# Minibinder variants against a winged helix-turn-helix regulator

The target is a winged helix-turn-helix transcriptional regulator from Actinomycetes, possibly a single domain of it, and the binder is a helical minibinder of 84 residues.

Target sequence: MSPSLSAEDYTGLLEFRDSVRRFLHWSEQLALASGVTPAQHQLLLAIRGHASGPPTIGEVAGHLLLRHHSVVGLVDRAEHAGLLERRVDPGDGRVVRLQLTPTGLRRLEALAAAHLEEIEGPGPHLRPVRDALGGRAKLRG

Starting binder sequence: SRNEEIVDKEFEKLTRAMQSVLYKEEAGLDPKTIAEMKSIHDQAFAEEKASVDAASKGDEEAESKAVKAFKKTVKELRKAVKAA

Folding the sequences together gives this model.
């Protein structure tokens, strides 16, 4: 990679970083408006999006890149808020798995719809970055 | 239930309306108008909570009343967003 990046290249890198920060800020504000903290939003997504069904706390900890005990605290608060519940695995009484309540699913589904529209559509937070980086990629192609 | 399905669909509309409120706030729409929209959202959210509470108590009349209020308030917010 050439060390002679242009001023336009640095402007593009800044625009990328700023767009990602604005997207994350928007995401957090929308989660709060939908009745969940940003941490709860990520927890619900990890539970619903887990490929092999209702996950254990350990599996969620892997998705969230958090220590097991931190996820226990998140789960306790989310369960108290009525967003999820612990269920004993029907095949092994020693295993506890996490399942969303109807309220938790309602929150997550509404947020998912809004996030997919922002990611896939003409929303203001990510489109400018894709356009700027796409131009650079073509020149190097 | 039918009430639960209605609330699910209306809650998605509420979230999308709030997404639009956030976009308008970022674009510099006057703060008084934004505050009014947020107030309507807060009322709708309280009505959704009331419907869940009534359902948990088995109070079908209170649940239906809360669902009707919720639906009306979501429509009010959507109209306010469209007008702005």
């Amino acid at each position: 990679m050439s060390p002679s990046l242009s001023a336009e290249d640095y402007t593009g890198l800044l625009e990328f970083r700023d767009s990602v920060r604005r997207f994350l800020h928007w995401s957090e504000q929308l989660a709060l408006a939908s009745g969940v903290t940003p941490a709860q939003h990520q927890l619900l997504l990890a539970i619903r999006g887990h490929a092999s069904g209702p996950p254990t706390i350990g599996e969620v900890a892997g998705h969230l890149l958090l220590r097991h005990h931190s996820v226990v605290g998140l789960v306790d608060r989310a369960e108290h808020a009525g967003l999820l519940e612990r269920r004993v695995d029907p095949g092994d009484g020693r295993v506890v798995r996490l399942q969303l309540t109807p309220t938790g699913l309602r929150r997550l589904e509404a947020l998912a719809a809004a996030h997919l529209e922002e990611i896939e559509g003409p929303g203001p937070h990510l489109r400018p970055v894709r356009d700027a980086l796409g131009g650079r990629a073509k020149l190097r192609g | 239930s039918r009430n639960e399905e209605i609330v699910d669909k209306e809650f998605e509309k509420l979230t999308r309306a709030m997404q639009s409120v956030l976009y308008k706030e970022e674009a510099g729409l006057d703060p008084k108008t934004i505050a009014e929209m947020k107030s309507i959202h807060d009322q709708a959210f309280a009505e959704e909570k009331a419907s869940v509470d009534a359902a948990s108590k088995g109070d079908e009349e209170a649940e239906s009343k809360a669902v009707k209020a919720f639906k009306k308030t979501v429509k009010e917010l959507r109209k306010a967003v469209k007008a702005a």

The site on the target is mostly helical. L30, A33, S34 and A110 form its middle, with R106 and R107 at one end and W26, E117, E118 and H125 at the other. The binder faces it with helices 1 and 2. All structures and binding outcomes here come from a prediction model rather than from measurement.

## The two ends of the site

The first variant pairs D8E with Y23L and, if tested, should come out behind the starting design. In helix 1, D8 forms a salt bridge with target R106, while Y23 rests against target W26, P124 and H125 and hydrogen bonds to E118. Leucine cannot make that bond, but the variant has no reliable pose, and either replacement could be responsible.

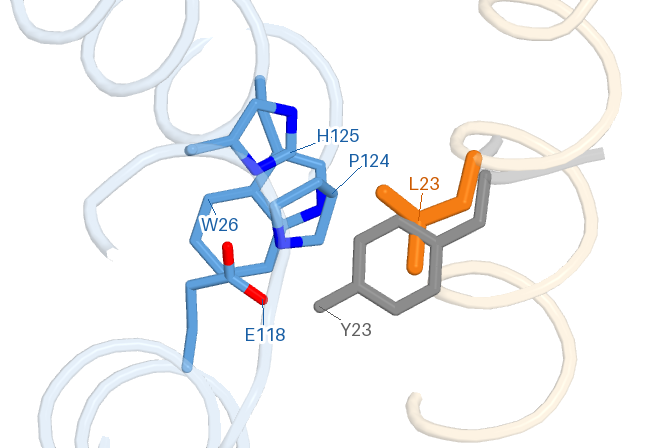
Y23L beside target W26, E118, P124 and H125, with the old side chain gray, the new one orange and target residues blue. Dashes in these pictures mark polar contacts in a single prediction; the discussion ignores those that don't recur across predictions.

Predicted affinity after E4Y with F11Q is greatly reduced. Binder E4 only grazes target P102 and R106, whereas F11, further along helix 1, nestles among S34, R106, R107 and A110. Trading that ring for a polar amide is the likelier cause, though the pair does not isolate it.

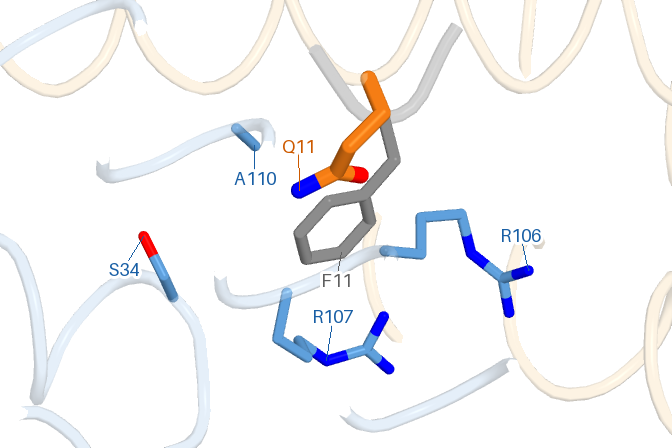
F11Q among target S34, R106, R107 and A110.

R16Q with F45A is a large loss for modelled binding. The first replacement removes the charge that pairs helix 1 with target E117, and the second removes a helix 2 ring lying against target S34, G35 and R107. Both may contribute.

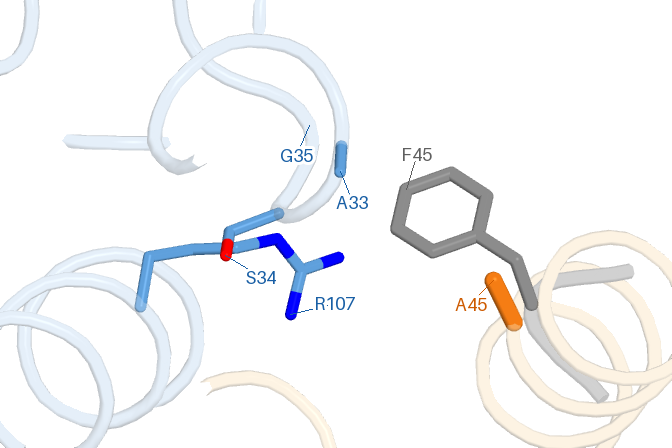
F45A overlaid on the earlier design's pose, with target A33, S34, G35 and R107.

Predicted affinity for the F11I variant goes down sharply. Isoleucine is still hydrophobic, yet no dependable complex emerges. This suggests that the space between the target's arginines and A110 calls for the reach or flat shape of phenylalanine.

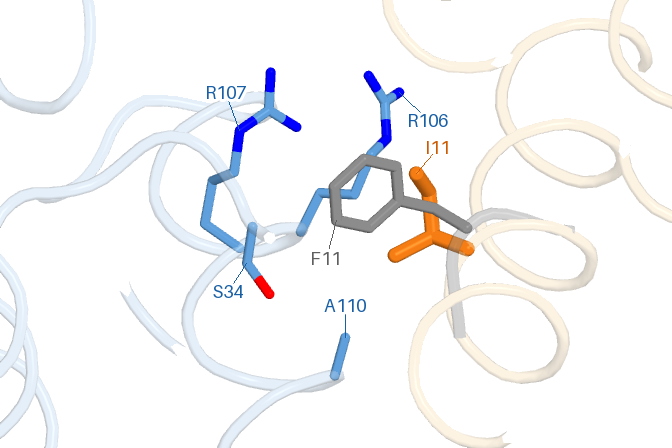
F11I overlaid on the earlier design's pose, with target S34, R106, R107 and A110.

The expected consequence of Y23R with E48D is much weaker binding. E48, in binder helix 2, bridges to both target R106 and R107, and the shorter aspartate may not reach them. The ring that met target W26 goes too, so the two effects cannot be separated.

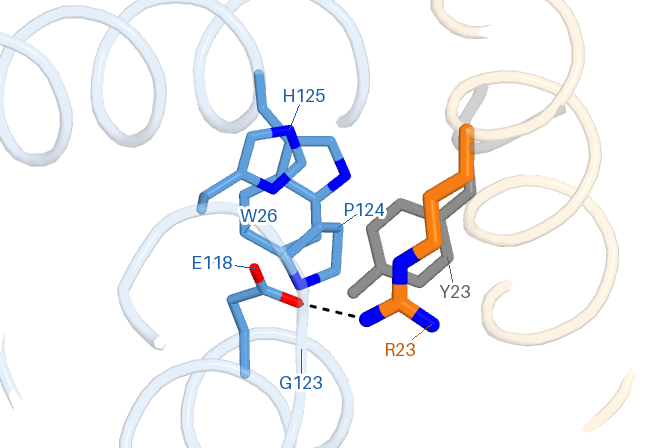
Y23R near target W26, E118, G123, P124 and H125.

With F11E and E26A, computed binding comes out far weaker than for the starting design. A glutamate beside the target's arginines might seem complementary, but it probably cannot replace the packing of F11. Alanine also gives up the hydrogen bond from binder E26 to target H125.

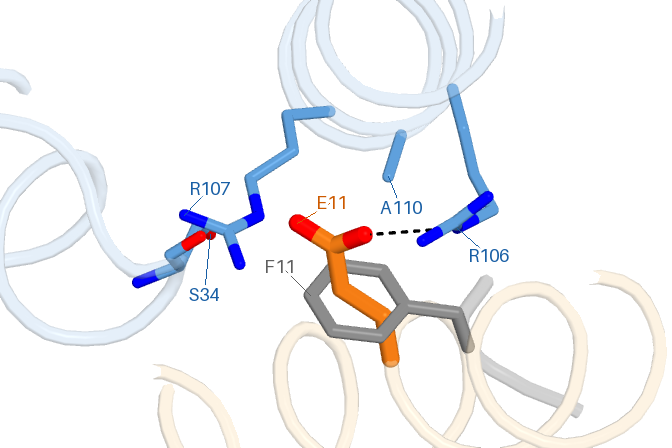
F11E beside target S34, R106, R107 and A110.

If E12L with Y23N is tested, it should come out ahead of the starting design. Binder E12 only brushed target A110 and A113, whereas leucine settles against A110. The smaller N23 keeps just the P124 contact, and binder E26 loses its bond to H125. In exchange, binder M18 reaches target L30, and Q19 hydrogen bonds to target E118 and the A114 backbone. A closer fit along helix 1 may explain the gain, and both replacements are carried forward.

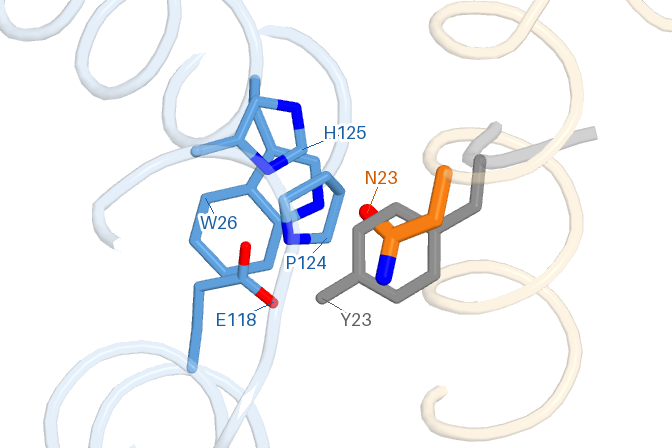
Y23N with target W26, E118, P124 and H125.

## The middle of the site and helix 2

Modelled affinity after T15Q is greatly reduced relative to the best design so far. Binder T15 lies against target L30 and A110. Glutamine keeps both contacts and adds hydrogen bonds to S34 and the A110 backbone, but binder M18 leaves L30, and Q19 loses its W26 contact and its bond to A114. The longer polar side chain seems to disturb its neighbours more than its new bonds repay.

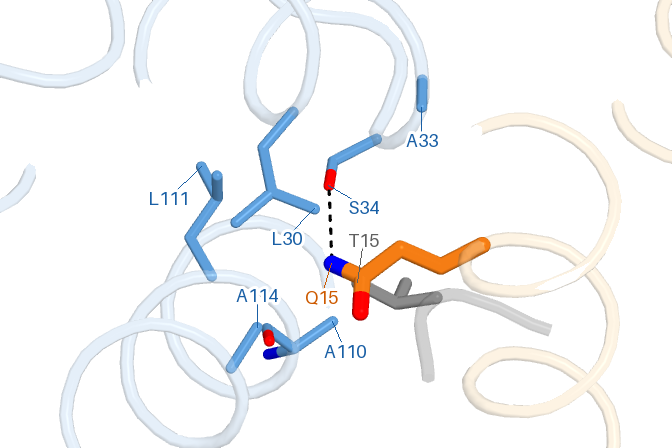
T15Q among target L30, A33, S34, A110, L111 and A114.

L22P with F45V is a heavy loss for predicted binding. Binder L22 covers target W26, Q29 and L30, and proline, lacking a backbone NH, is likely to distort helix 1 there. Valine also offers less reach from position 45 toward target S34.

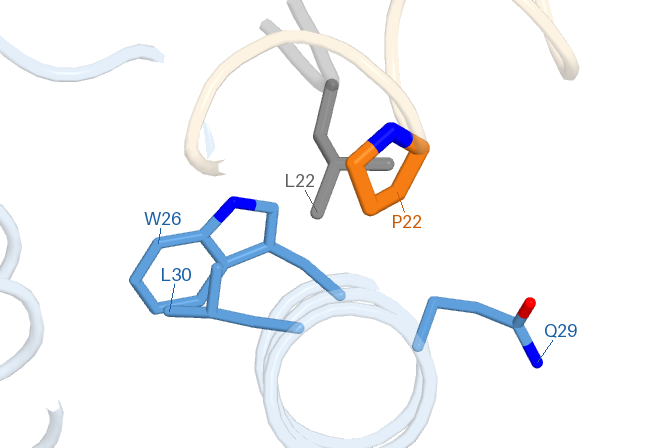
L22P facing target W26, Q29 and L30.

Predicted affinity for the variant with N23K and H41V falls steeply. H41, in binder helix 2, touches target A33 and hydrogen bonds to its backbone, a bond valine's side chain cannot make. Lysine adds length and charge where N23 met target P124, and without a trustworthy pose its share is unknown.

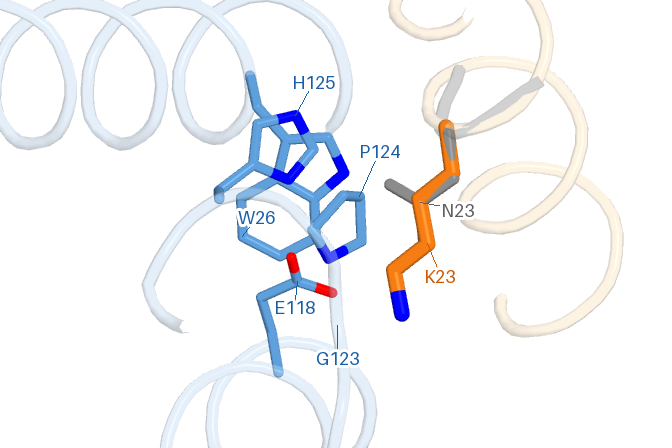
N23K overlaid on the earlier design's pose, with target W26, E118, G123, P124 and H125.

The computed consequence of F11L is severely weakened binding. Leucine suits a helix better than isoleucine does, yet it too yields no credible pose. That points again to the fit of the ring against target S34, R106, R107 and A110.

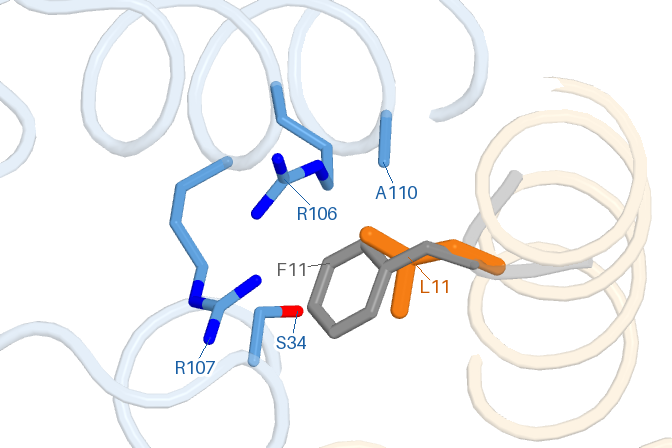
F11L with target S34, R106, R107 and A110.

With F45M, predicted binding comes out stronger than for the best design so far, and the replacement is kept. Methionine retains only target S34 of the ring's three partners. Binder E26 regains its bond to target H125, while M18 loses L30 and Q19 loses A114. A flexible side chain may let helix 2 sit more comfortably, but the contacts do not clearly explain the gain.

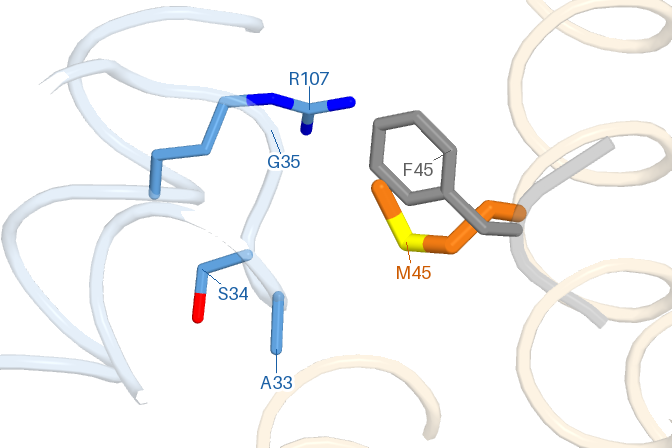
F45M beside target A33, S34, G35 and R107.

## Along helix 1, from target W26 to the arginines

If Q19E with H41L is tested, it should finish far behind the best design so far. Binder Q19 leans on target W26, and a glutamate there would bring negative charge near target E117 and E118. Leucine at 41 meanwhile forfeits the hydrogen bond to target A33. Either could account for the drop.

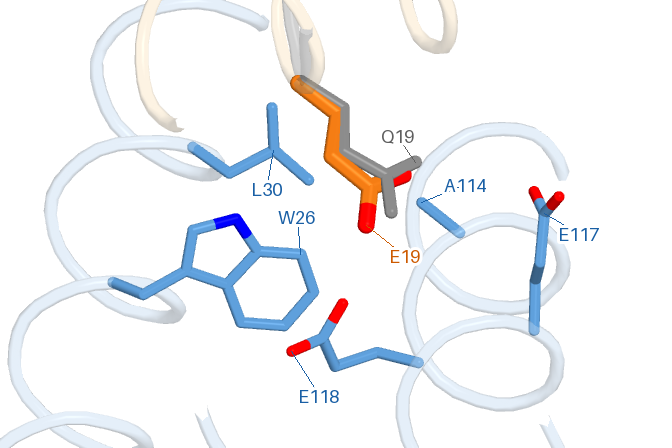
Q19E overlaid on the earlier design's pose, with target W26, L30, A114, E117 and E118.

Expected affinity after V7M with E48K is much reduced. Lysine puts a positive charge where binder E48 paired with target R106 and R107, so repulsion is a plausible cause. Binder V7 also touches R106, and a longer methionine may add crowding.

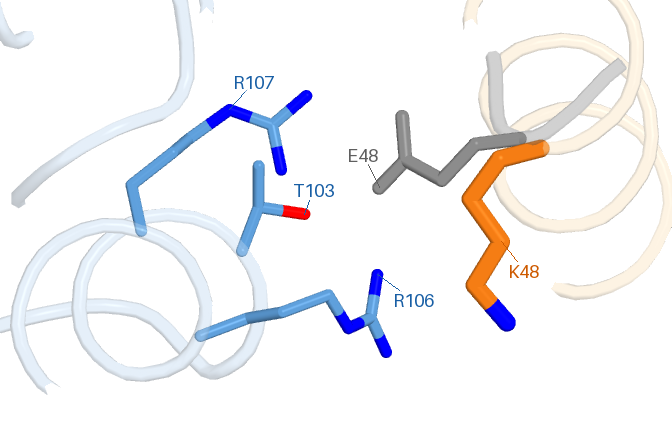
E48K overlaid on the earlier design's pose, with target T103, R106 and R107.

F11N is a major loss for computed binding. No reliable pose is found, and the short, polar asparagine presumably leaves unfilled the space that the ring occupied between target S34 and the arginines.

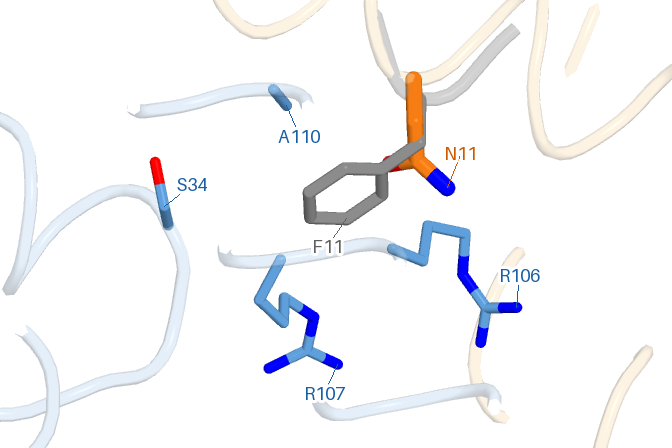
F11N among target S34, R106, R107 and A110.

Predicted affinity for the variant with Q19A and E63R goes up, and both replacements are carried forward. Where glutamine touched target W26, alanine meets both W26 and L30, and its backbone hydrogen bonds to W26. Binder T15, R16 and M18 gain packing against target L111, E117 and L30 respectively, although L12 leaves A110. The small side chain may let helix 1 lie closer. Position 63, in helix 3, makes no lasting target contact before or after, so Q19A is the likelier contributor, though it is not tried alone.

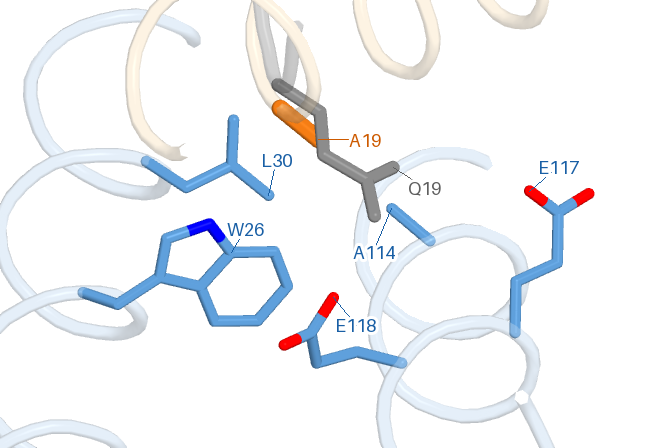
Q19A with target W26, L30, A114, E117 and E118.

The modelled consequence of F11R is greatly weakened binding. The new arginine still touches target A110, but loses the ring's other packing and sits near the like charge of R107. Binder V7 and E48 both let go of R106, and A19 loses its bond to W26, which suggests that the disturbance spreads along the interface.

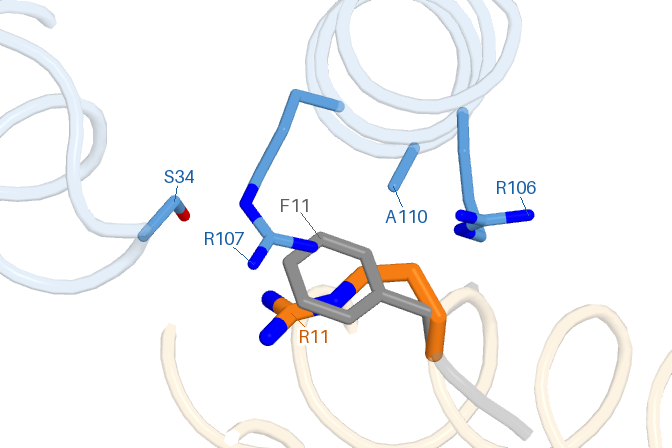
F11R near target S34, R106, R107 and A110.

With T15I and V52D, predicted binding comes out about equal to the best design so far, and neither is kept. Isoleucine holds target L30 and A110 and trades L111 for S34. In helix 2, V52 only skimmed target T103 and R106, whereas D52 forms a salt bridge with R106, as binder E4 now does. Binder M18 loses L30. The extra salt bridges bring no evident net benefit, perhaps because exposed charges compete with water.

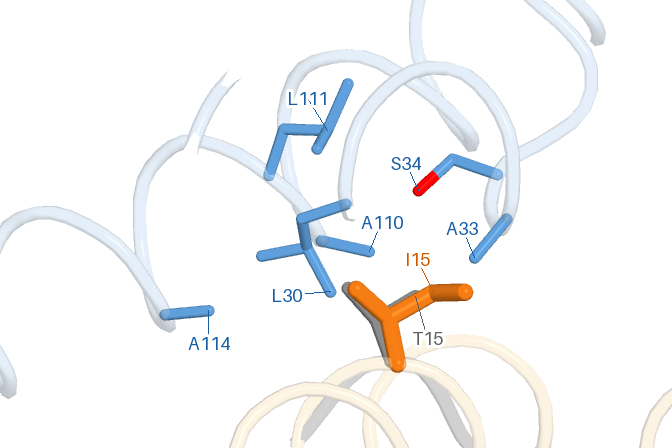
T15I among target L30, A33, S34, A110, L111 and A114.

## The whole interface

The best design overall carries E12L, Q19A, Y23N, F45M and E63R. It is predicted to bind far better than the start, and its interface is modelled with confidence.

Final binder sequence: SRNEEIVDKEFLKLTRAMASVLNKEEAGLDPKTIAEMKSIHDQAMAEEKASVDAASKGDEEARSKAVKAFKKTVKELRKAVKAA

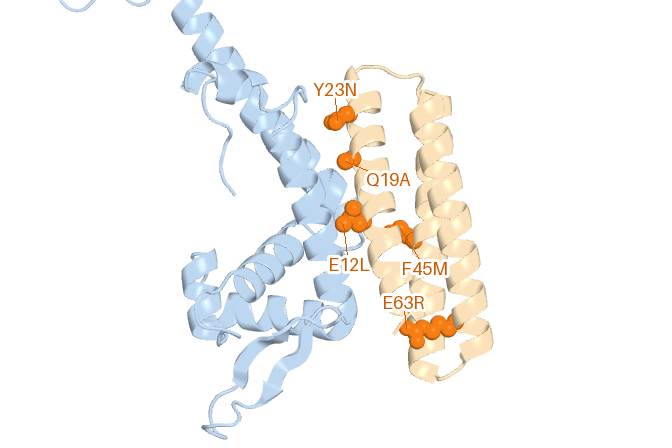
The final complex, with the target pale blue, the binder pale orange and side chains that differ from the start as orange spheres.

The predictions favor phenylalanine at binder position 11, set against target S34, R106, R107 and A110. Every aliphatic, polar or charged replacement tried there fares far worse. Around it, the best design holds the target's arginines with V7 and the acidic D8 and E48.

Across the middle, they favor compact or nonpolar side chains on helix 1: threonine at 15 (isoleucine appears tolerated), M18, a small alanine at 19 and L22, which together cover target L30 and W26. On helix 2, H41 bonds to the target A33 backbone, and methionine is preferred to phenylalanine at 45. The far end takes polar partners. In the final model, binder N23 hydrogen bonds to target W26 and E118, R16 pairs with E117, and E26 engages R22 and H125.

Besides replacing F11, the clearest thing to avoid is glutamine at 15. On the weaker evidence of paired replacements, the predictions also disfavor proline within helix 1, an acid at 19, aliphatic residues at 41, small ones at 45, and a shortened or positive side chain at 48.